The target is a protein from Gammaproteobacteria that contains an IS110-like transposase N-terminal domain. The site under study is a stretch of loop and adjoining helix where aromatic residues and prolines lie beside positively charged side chains, and a helical minibinder rests against it. All structures here are computed, and every statement about binding comes from a prediction of the interface rather than a measurement.

The target sequence is: MNKHSMIFIGLDTHKEFHEVAYCEEQRGASPVHYGRVSSSKVSVKKLLRQFESKYPSATLHVVYEAGPCGYWIYRLITSLGHCCYVVAPSLIPKKPGERIKTDRRDALKLVKLLKSEDLTPIYVPEPEERRKTPREERHPL

The starting binder is: NLEEELKRLYVEIWRVNDDASEAYEEMMETGEGSIEEIRAYFRRKKRRIRRIYRELMRLARGDPAKEAQVIAVFEALMNRLAYMVRELERARQ

Predicted starting complex, target first:
């Protein structure tokens, strides 16, 4: 029996690796640093499979800041049936007193902001392989 | 209607980026394309993105939230294209 319907995952993306943090859905759960993964498609897919195995009924909600990795991560995650959010650096809230900008801290910040709904994702259309609302656009009258 | 037009333009501007990303990966893998050819290719893609951006802004005018979203997408895509050009130029040296 599953205890989670959503898991929040933050990626602090770099050319060769990503720092990963996550947070469980429960109110009061704190973000946790997960670790570092290489930036390859294989490594990211493996990461998602690990979370799917640990949380088999949960939908993964993944966020990352727009940057050098491009948008293939978004395409991959959505093609696997999970949610992904890309945020522009200029739209990420900044709070007075936030002084540490390590890769670990950035991923934790993104997870926290995603869970609290304090992020404004940029619009990225759904991948070609996924249906949005296949039938509602038809009007027989 | 306005929302359908915005969505169509967003799909188009992102498709330009997706096409450029595929070309980028191919050029990085194969080594094909002189610096001149790379610059010309990405200049065309930037020009297309700017054209679509102007249409998006025309539709978003007067709605600060929509305007901010259009600007953020434009900045993200232009920065991505600039990154790809830099990496290709480095690879050709």
């Amino acid at each position: 029996m599953n205890k989670h319907s959503m898991i929040f995952i933050g990626l602090d993306t770099h050319k060769e690796f990503h720092e990963v943090a996550y947070c469980e859905e429960q109110r009061g759960a704190s973000p946790v640093h997960y670790g570092r993964v290489s930036s390859s498609k294989v490594s990211v897919k493996k990461l998602l499979r690990q979370f799917e195995s640990k949380y088999p009924s949960a939908t993964l909600h993944v966020v990352y800041e727009a940057g050098p990795c491009g948008y293939w991560i978004y395409r991959l995650i959505t093609s696997l049936g999970h949610c992904c959010y890309v945020v522009a650096p200029s739209l990420i809230p900044k709070k007075p007193g936030e002084r540490i900008k390590t890769d670990r801290r950035d991923a934790l910040k993104l997870v926290k902001l995603l869970k609290s709904e304090d992020l404004t994702p940029i619009y990225v259309p759904e991948p070609e392989e996924r249906r949005k609302t296949p039938r509602e656009e038809r009007h027989p009258l | 209607n306005l929302e359908e037009e915005l969505k169509r333009l967003y799909v188009e501007i992102w498709r330009v980026n997706d096409d450029a990303s595929e070309a980028y990966e191919e050029m990085m893998e194969t080594g094909e394309g002189s610096i001149e050819e790379i610059r010309a290719y990405f200049r065309r893609k930037k020009r297309r993105i700017r054209r679509i951006y102007r249409e998006l802004m025309r539709l978003a005018r007067g709605d600060p939230a929509k305007e901010a979203q259009v600007i953020a997408v434009f900045e993200a895509l232009m920065n991505r294209l600039a990154y790809m050009v830099r990496e290709l130029e480095r690879a050709r040296q």

At the outset, the binder's first helix places Y10, V11 and W14 along the target's I122 to P125 segment, while its D18 pairs with target R75. The third helix runs past target L91, Y71 and P68 to a salt bridge with target K15. Each round mutates the baseline, the best design so far, and is judged against it.

Following E to T at position 4, A to G at position 72 and E to I at position 87, the binder is predicted to bind far more weakly. No reliable pose emerges. Binder E4 has no steady contact to lose, but A72 rests on target L91 and E87 pairs with target K15. Glycine may loosen the helix and isoleucine cannot form a salt bridge, although these effects cannot be separated.

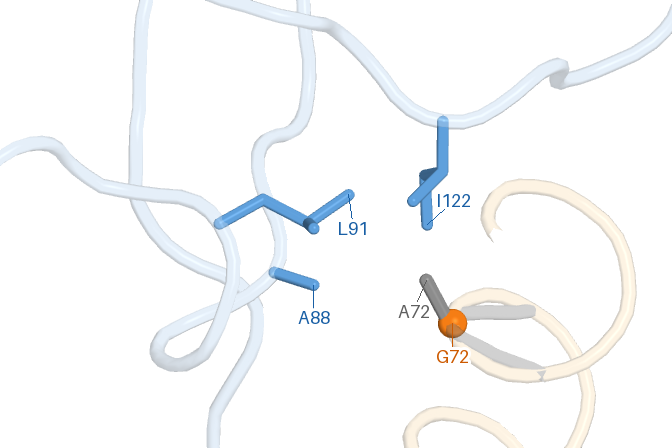
A to G at position 72 is overlaid on the baseline pose near target A88, L91 and I122, with the old side chain gray, the new one orange and target residues blue. In every panel, a dashed line is a polar contact in that particular model; the discussion ignores those that don't recur across predictions.

When K to L at position 7 and Y to E at position 83 are modeled, the complex is greatly destabilized, and its geometry becomes uncertain. Binder K7 only grazes target Y123, whereas Y83 lies against target P68. Aromatic rings pack well on proline, so the lost ring is a plausible cause, though it is not tested alone.

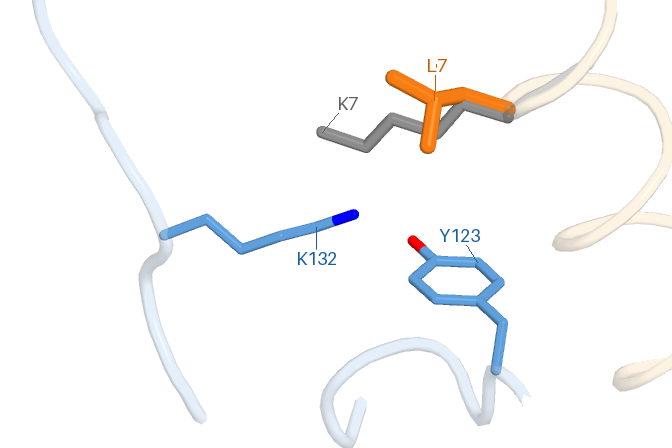
K to L at position 7 is overlaid on the baseline pose near target Y123 and K132.

Bearing K to R at position 7, A to Q at position 72 and Y to W at position 83, the binder is expected to bind much less strongly. It finds no convincing placement. All three side chains grow, and those facing target L91 and P68 may lack room, but no single mutation can be blamed.

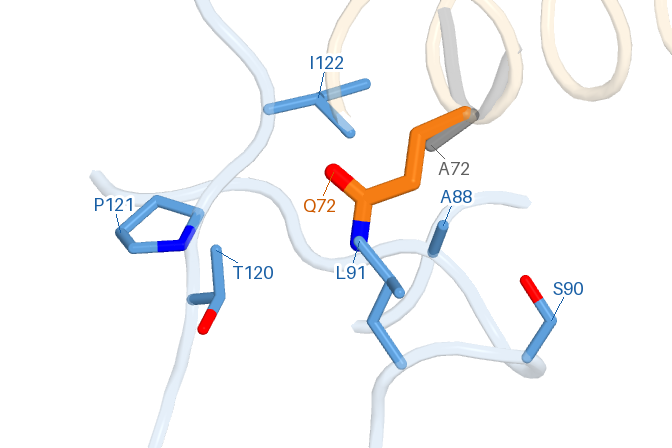
A to Q at position 72 is overlaid on the baseline pose near target A88, L91, P121 and I122.

What S to L at position 21 produces is weaker predicted binding. The serine, in the binder's first helix, makes no consistent contact with the target, and the leucine variant cannot be placed with confidence. The contacts offer no explanation.

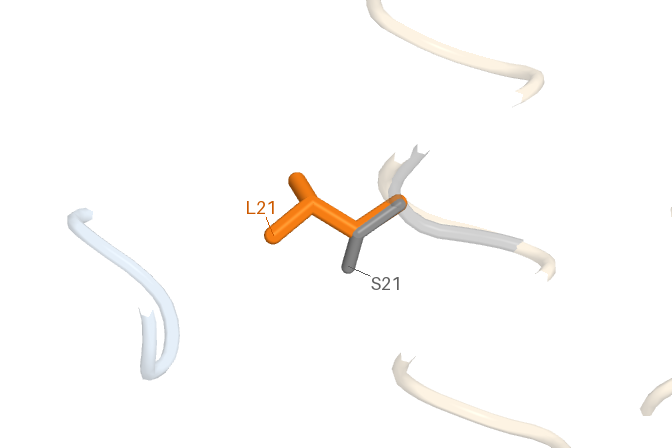
S to L at position 21 is overlaid on the baseline pose, with no target residue near enough to draw.

Following E to K at position 87, the binder is computed to bind more weakly, with no dependable pose. The glutamate forms a salt bridge with target K15, so reversing its charge probably replaces attraction with repulsion.

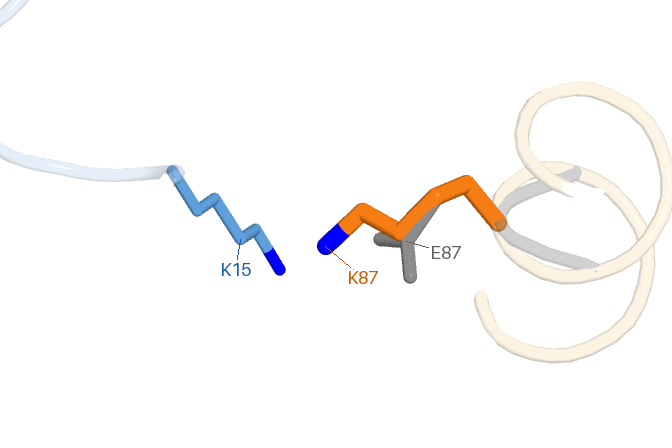
E to K at position 87 is overlaid on the baseline pose beside target K15.

When Y to W at position 10 and L to P at position 77 are modeled, the complex is strongly destabilized and its arrangement is unresolved. In the baseline, binder Y10 contacts target Y123 and binder L77 contacts target Y71. Proline lacks the backbone hydrogen that a helix needs and may distort the third helix, so little can be concluded about the tryptophan.

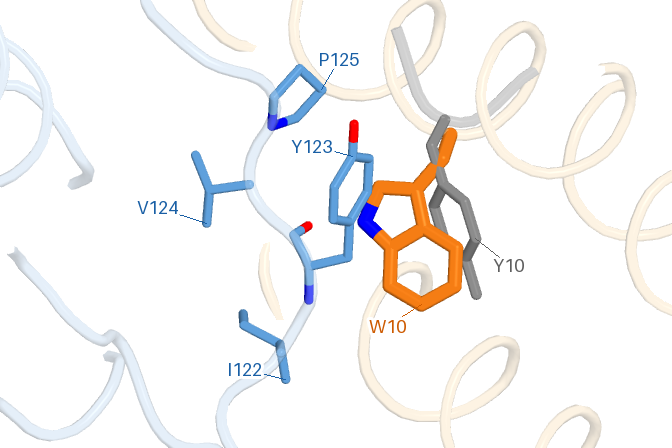
Y to W at position 10 is overlaid on the baseline pose near target I122 through P125.

Bearing W to L at position 14, the binder is predicted to bind far less strongly, and it no longer docks convincingly. The tryptophan spans target Y71 and I122 through P125, and hydrogen bonds to the backbone of target Y123. Leucine remains hydrophobic but has neither the broad ring nor the hydrogen bond donor, which suggests that hydrophobicity alone is insufficient here.

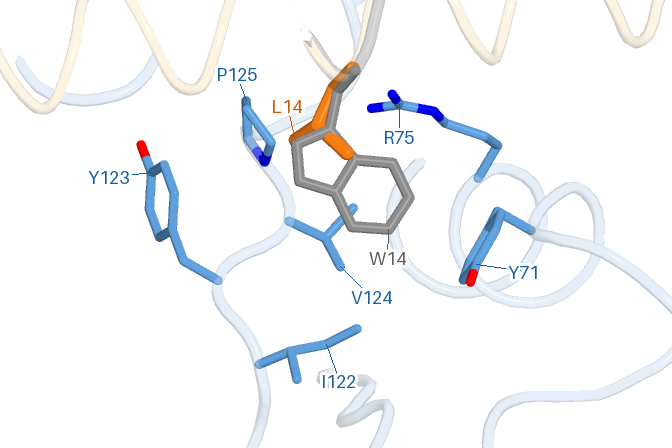
W to L at position 14 is overlaid on the baseline pose among target Y71 and I122 through P125.

R to Q at position 80 produces tighter predicted binding, and this variant becomes the baseline. Glutamine keeps the arginine's packing on target G70 and Y71 but gives up its hydrogen bond to the backbone of target P68. Elsewhere, binder R15 gains a salt bridge with target E136. A shorter, neutral side chain may sit more comfortably on a surface that already carries positive charge.

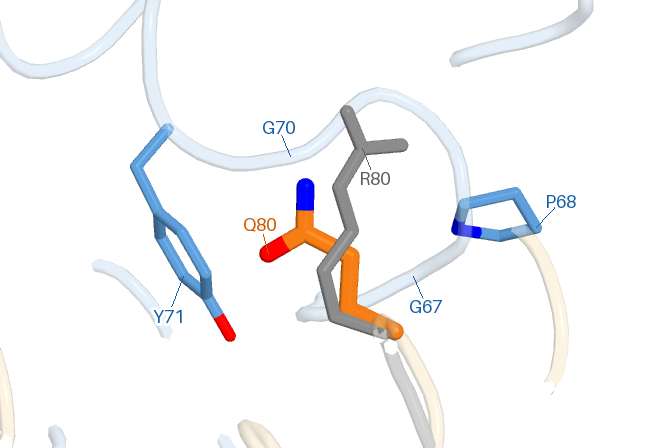
R to Q at position 80 is shown near target G67, P68, G70 and Y71, with the old binder overlaid on the new pose.

Following L to F at position 77, Y to R at position 83 and E to D at position 87, predicted binding is far weaker. The phenylalanine makes fuller contact with target Y71, but the arginine trades packing on target P68 for a hydrogen bond to its backbone, and the shorter aspartate loses target K15. The binder shifts, parting its W14 from target I122, its Q80 from target Y71 and its R15 from target E136. New contacts with target L91, R138 and L141 apparently do not compensate.

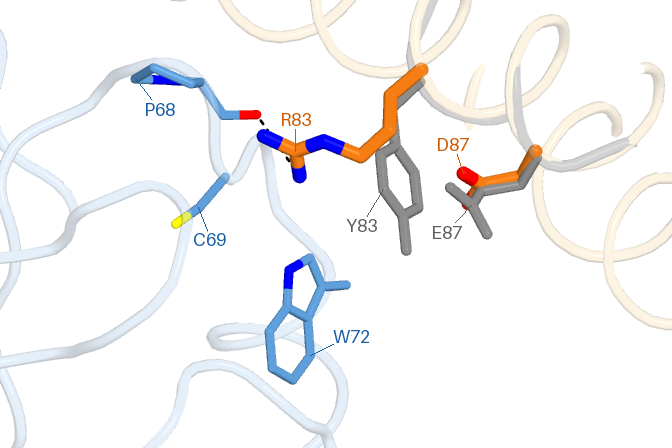
Y to R at position 83 and E to D at position 87 are shown near target P68, C69 and W72, with the old binder overlaid on the new pose.

When Y to L at position 10 is modeled, the complex is destabilized. Both side chains lie against target Y123, so the contacts do not account for the difference. The flat ring may simply cover that surface better than a branched chain does.

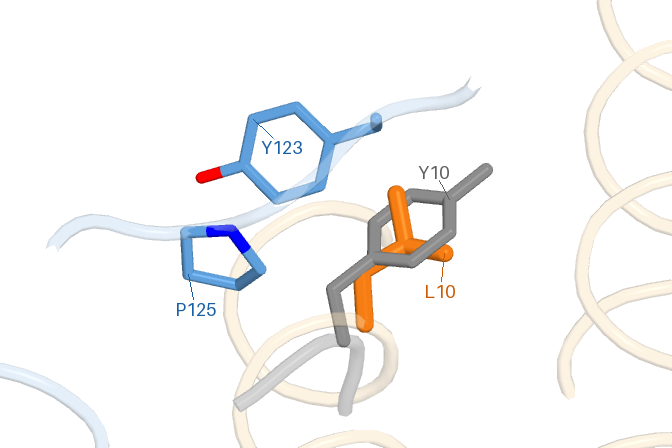
Y to L at position 10 is shown beside target Y123 and P125.

Bearing D to E at position 19, S to L at position 21 and E to D at position 22, the binder is predicted to bind more strongly, and all three mutations enter the baseline. The longer E19 turns a glancing contact with target K132 into a salt bridge. Positions 21 and 22 previously had no steady partners, but L21 now rests on target Y71 and R75, and D22 pairs with that arginine. Binder E25 also gains a salt bridge with target K41, while binder R15 and Q80 hydrogen bond to the backbone of target E129 and Y71, respectively. The same leucine fared worse alone in the starting design, so its value may depend on its neighbors or on Q80.

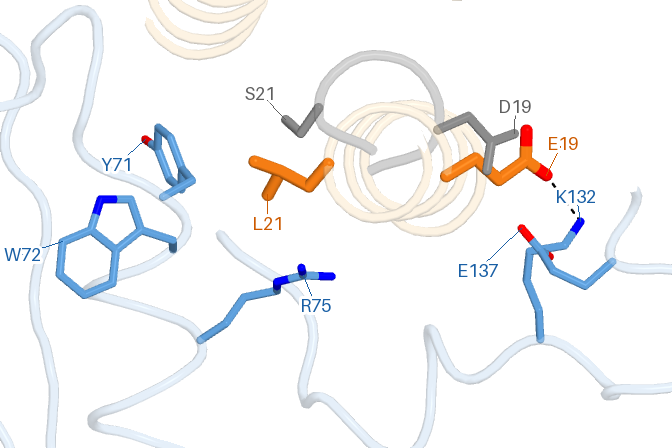
S to L at position 21 and D to E at position 19 are shown near target Y71, W72, R75 and K132.

What R to V at position 15 and N to M at position 17 produce together is tighter predicted binding, and both are carried forward. The arginine's hydrogen bond to the backbone of target E129 is lost, but valine nestles against target R130, T133 and R135, perhaps helped by the removal of positive charge. Methionine lies on target Y71, which asparagine only brushed. Binder D18 also settles on Y71, and binder E19 reaches target R135 and the E136 backbone, although binder W14 loses touch with target R130. Either mutation could be responsible for the gain.

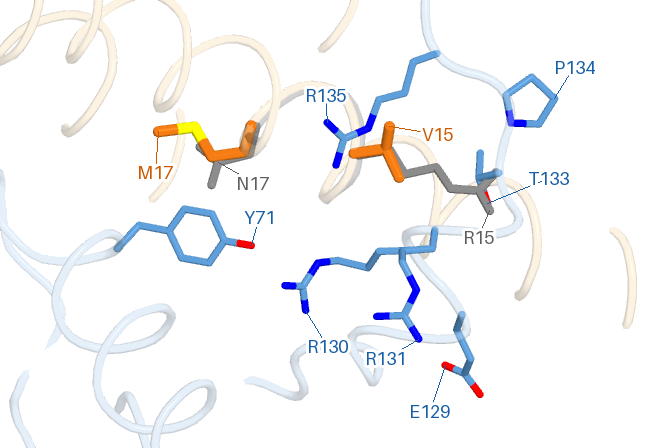
R to V at position 15 and N to M at position 17 are shown near target Y71, R130, T133 and R135.

Following W to F at position 14 and L to S at position 21, the binder is expected to bind more weakly. Phenylalanine keeps much of the tryptophan's footprint, exchanging target I122 for Y123. Serine hydrogen bonds to target R75 but abandons the leucine's contacts with target Y71 and W72. Binder D18 and Q80 also lose packing on target Y71 and P68, respectively. Both mutations shrink a side chain, so reduced hydrophobic coverage is a reasonable interpretation.

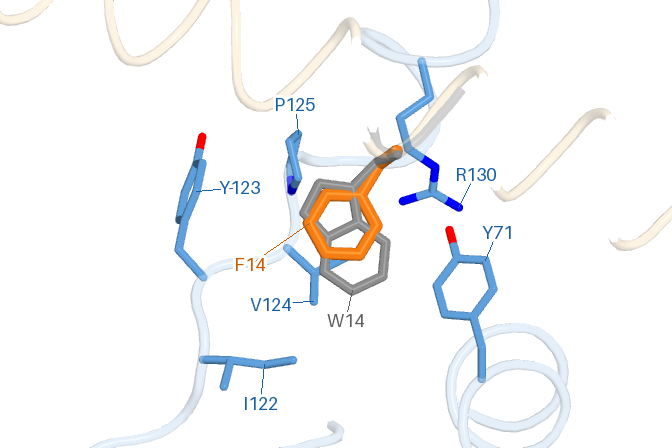
W to F at position 14 is shown among target Y71, I122 through P125 and R130.

When V to A at position 11, D to S at position 18 and R to E at position 90 are modeled, the complex is severely destabilized, leaving no trustworthy pose. Binder V11 sits against target P125 and E129, while binder D18 hydrogen bonds to target Y71 and pairs with target R75, R130 and R135. Glutamate at position 90 should relieve the like charge near target K15, but any such benefit appears to be outweighed.

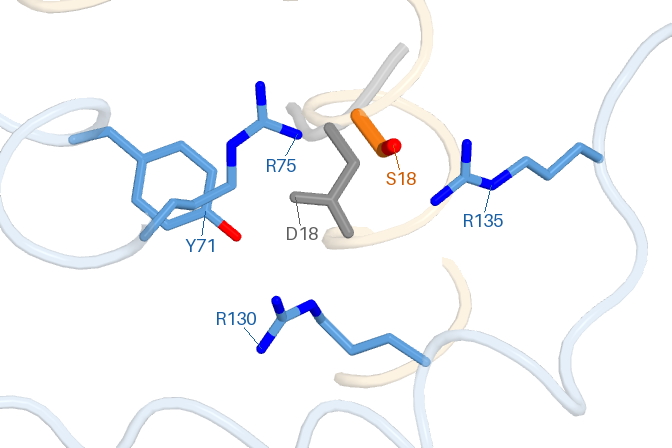
D to S at position 18 is overlaid on the baseline pose among target Y71, R75, R130 and R135.

Bearing only D to L at position 18, the binder is computed to bind far less strongly, and its placement is uncertain. Leucine is similar to aspartate in shape but can neither balance the target's arginines nor hydrogen bond to its Y71. This isolated mutation points to the carboxylate as the feature that matters.

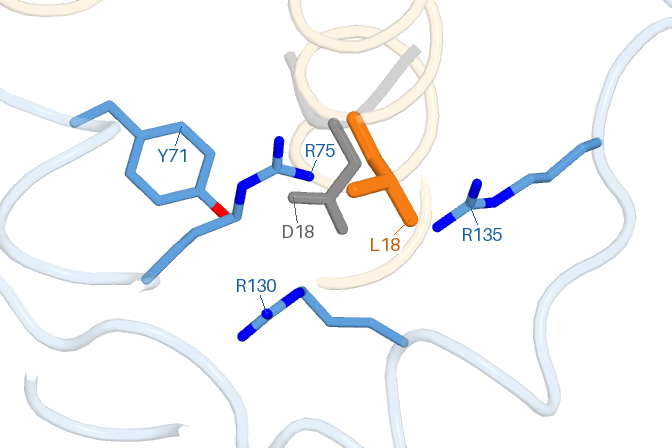
D to L at position 18 is overlaid on the baseline pose among target Y71, R75, R130 and R135.

V to W at position 11 and A to L at position 72 produce much weaker predicted binding, without a credible pose. The valine fits against target P125 and E129, and the alanine lightly touches target A88, L91 and I122. Enlarging both may hold the helices away from the target, though either could be the cause.

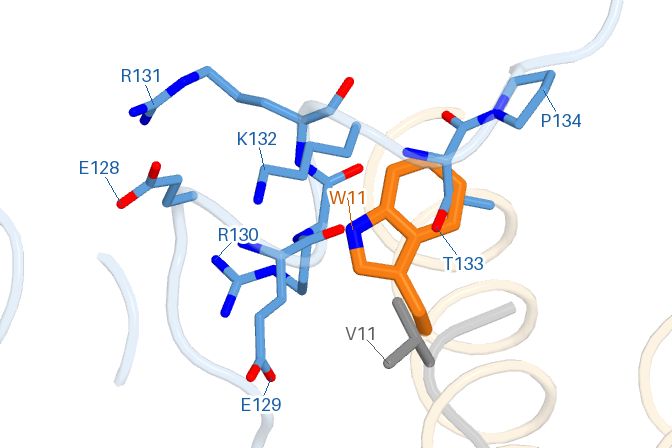
V to W at position 11 is overlaid on the baseline pose near target E128 through P134.

Following E to M at position 32 and K to Y at position 45, the binder is predicted to bind about as strongly as before, and the baseline is retained. In a binder loop, methionine skims target L141 just as glutamate did. In the second helix, tyrosine grazes target R138, where lysine had no steady partner. Both positions seem too peripheral to matter much.

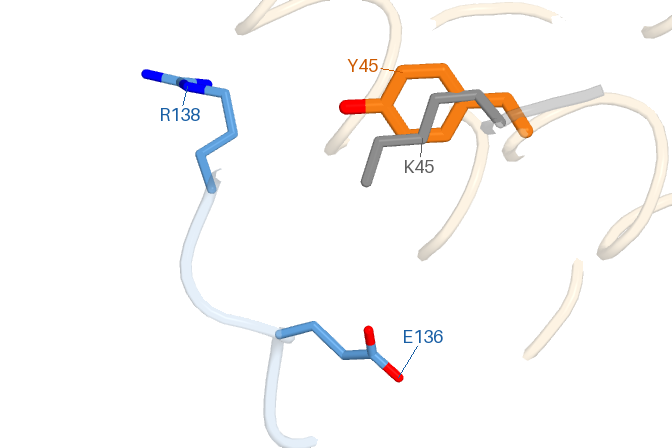
K to Y at position 45 is shown near target E136 and R138.

When D to Q at position 18, L to E at position 21 and R to H at position 48 are modeled, the complex is greatly destabilized. Glutamine hydrogen bonds to target R130 but loses the aspartate's salt bridges, and histidine gives up the bridge to target E136. The new glutamate pairs with target R75, yet binder D22 loses that partner and binder E25 loses target K41. Added packing along the third helix does not appear to repay these losses, which are consistent with a need for negative charge at position 18.

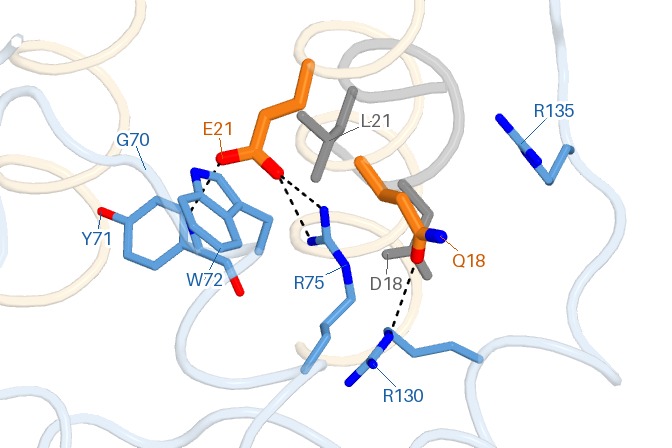
D to Q at position 18 and L to E at position 21 are shown near target Y71, R75, R130 and R135.

The best design overall carries V15, M17, E19, L21, D22 and Q80. It has a confidently modeled interface and far stronger predicted binding than the starting binder.

Its sequence is: NLEEELKRLYVEIWVVMDEALDAYEEMMETGEGSIEEIRAYFRRKKRRIRRIYRELMRLARGDPAKEAQVIAVFEALMNQLAYMVRELERARQ

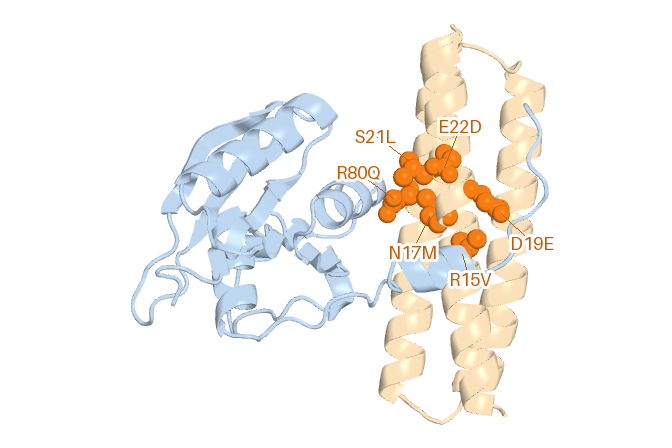
The whole final complex is shown with the target pale blue, the binder pale orange and side chains that differ from the start as orange spheres.

For this target, the predictions favor a first helix that combines hydrophobic packing with well-placed negative charge. Binder W14 and Y10 supply broad rings for the target's I122 to P125 segment, and binder D18 supplies a carboxylate for target R75, R130 and R135. Around them, the favored design sets M17 and L21 against target Y71, V15 against target R130 and R135, and acidic E19 and D22 near the arginines, although these residues gain their support only in combination. On the third helix, the models prefer glutamine to arginine at position 80 and glutamate to lysine at position 87, opposite target K15. With less certainty, they favor keeping tyrosine at position 83 against target P68 and compact side chains at positions 11 and 72. What they suggest avoiding is leucine in place of the first helix's rings at positions 10 and 14, loss of the charge at position 18, positive charge facing the target's basic residues and, probably, proline within the third helix.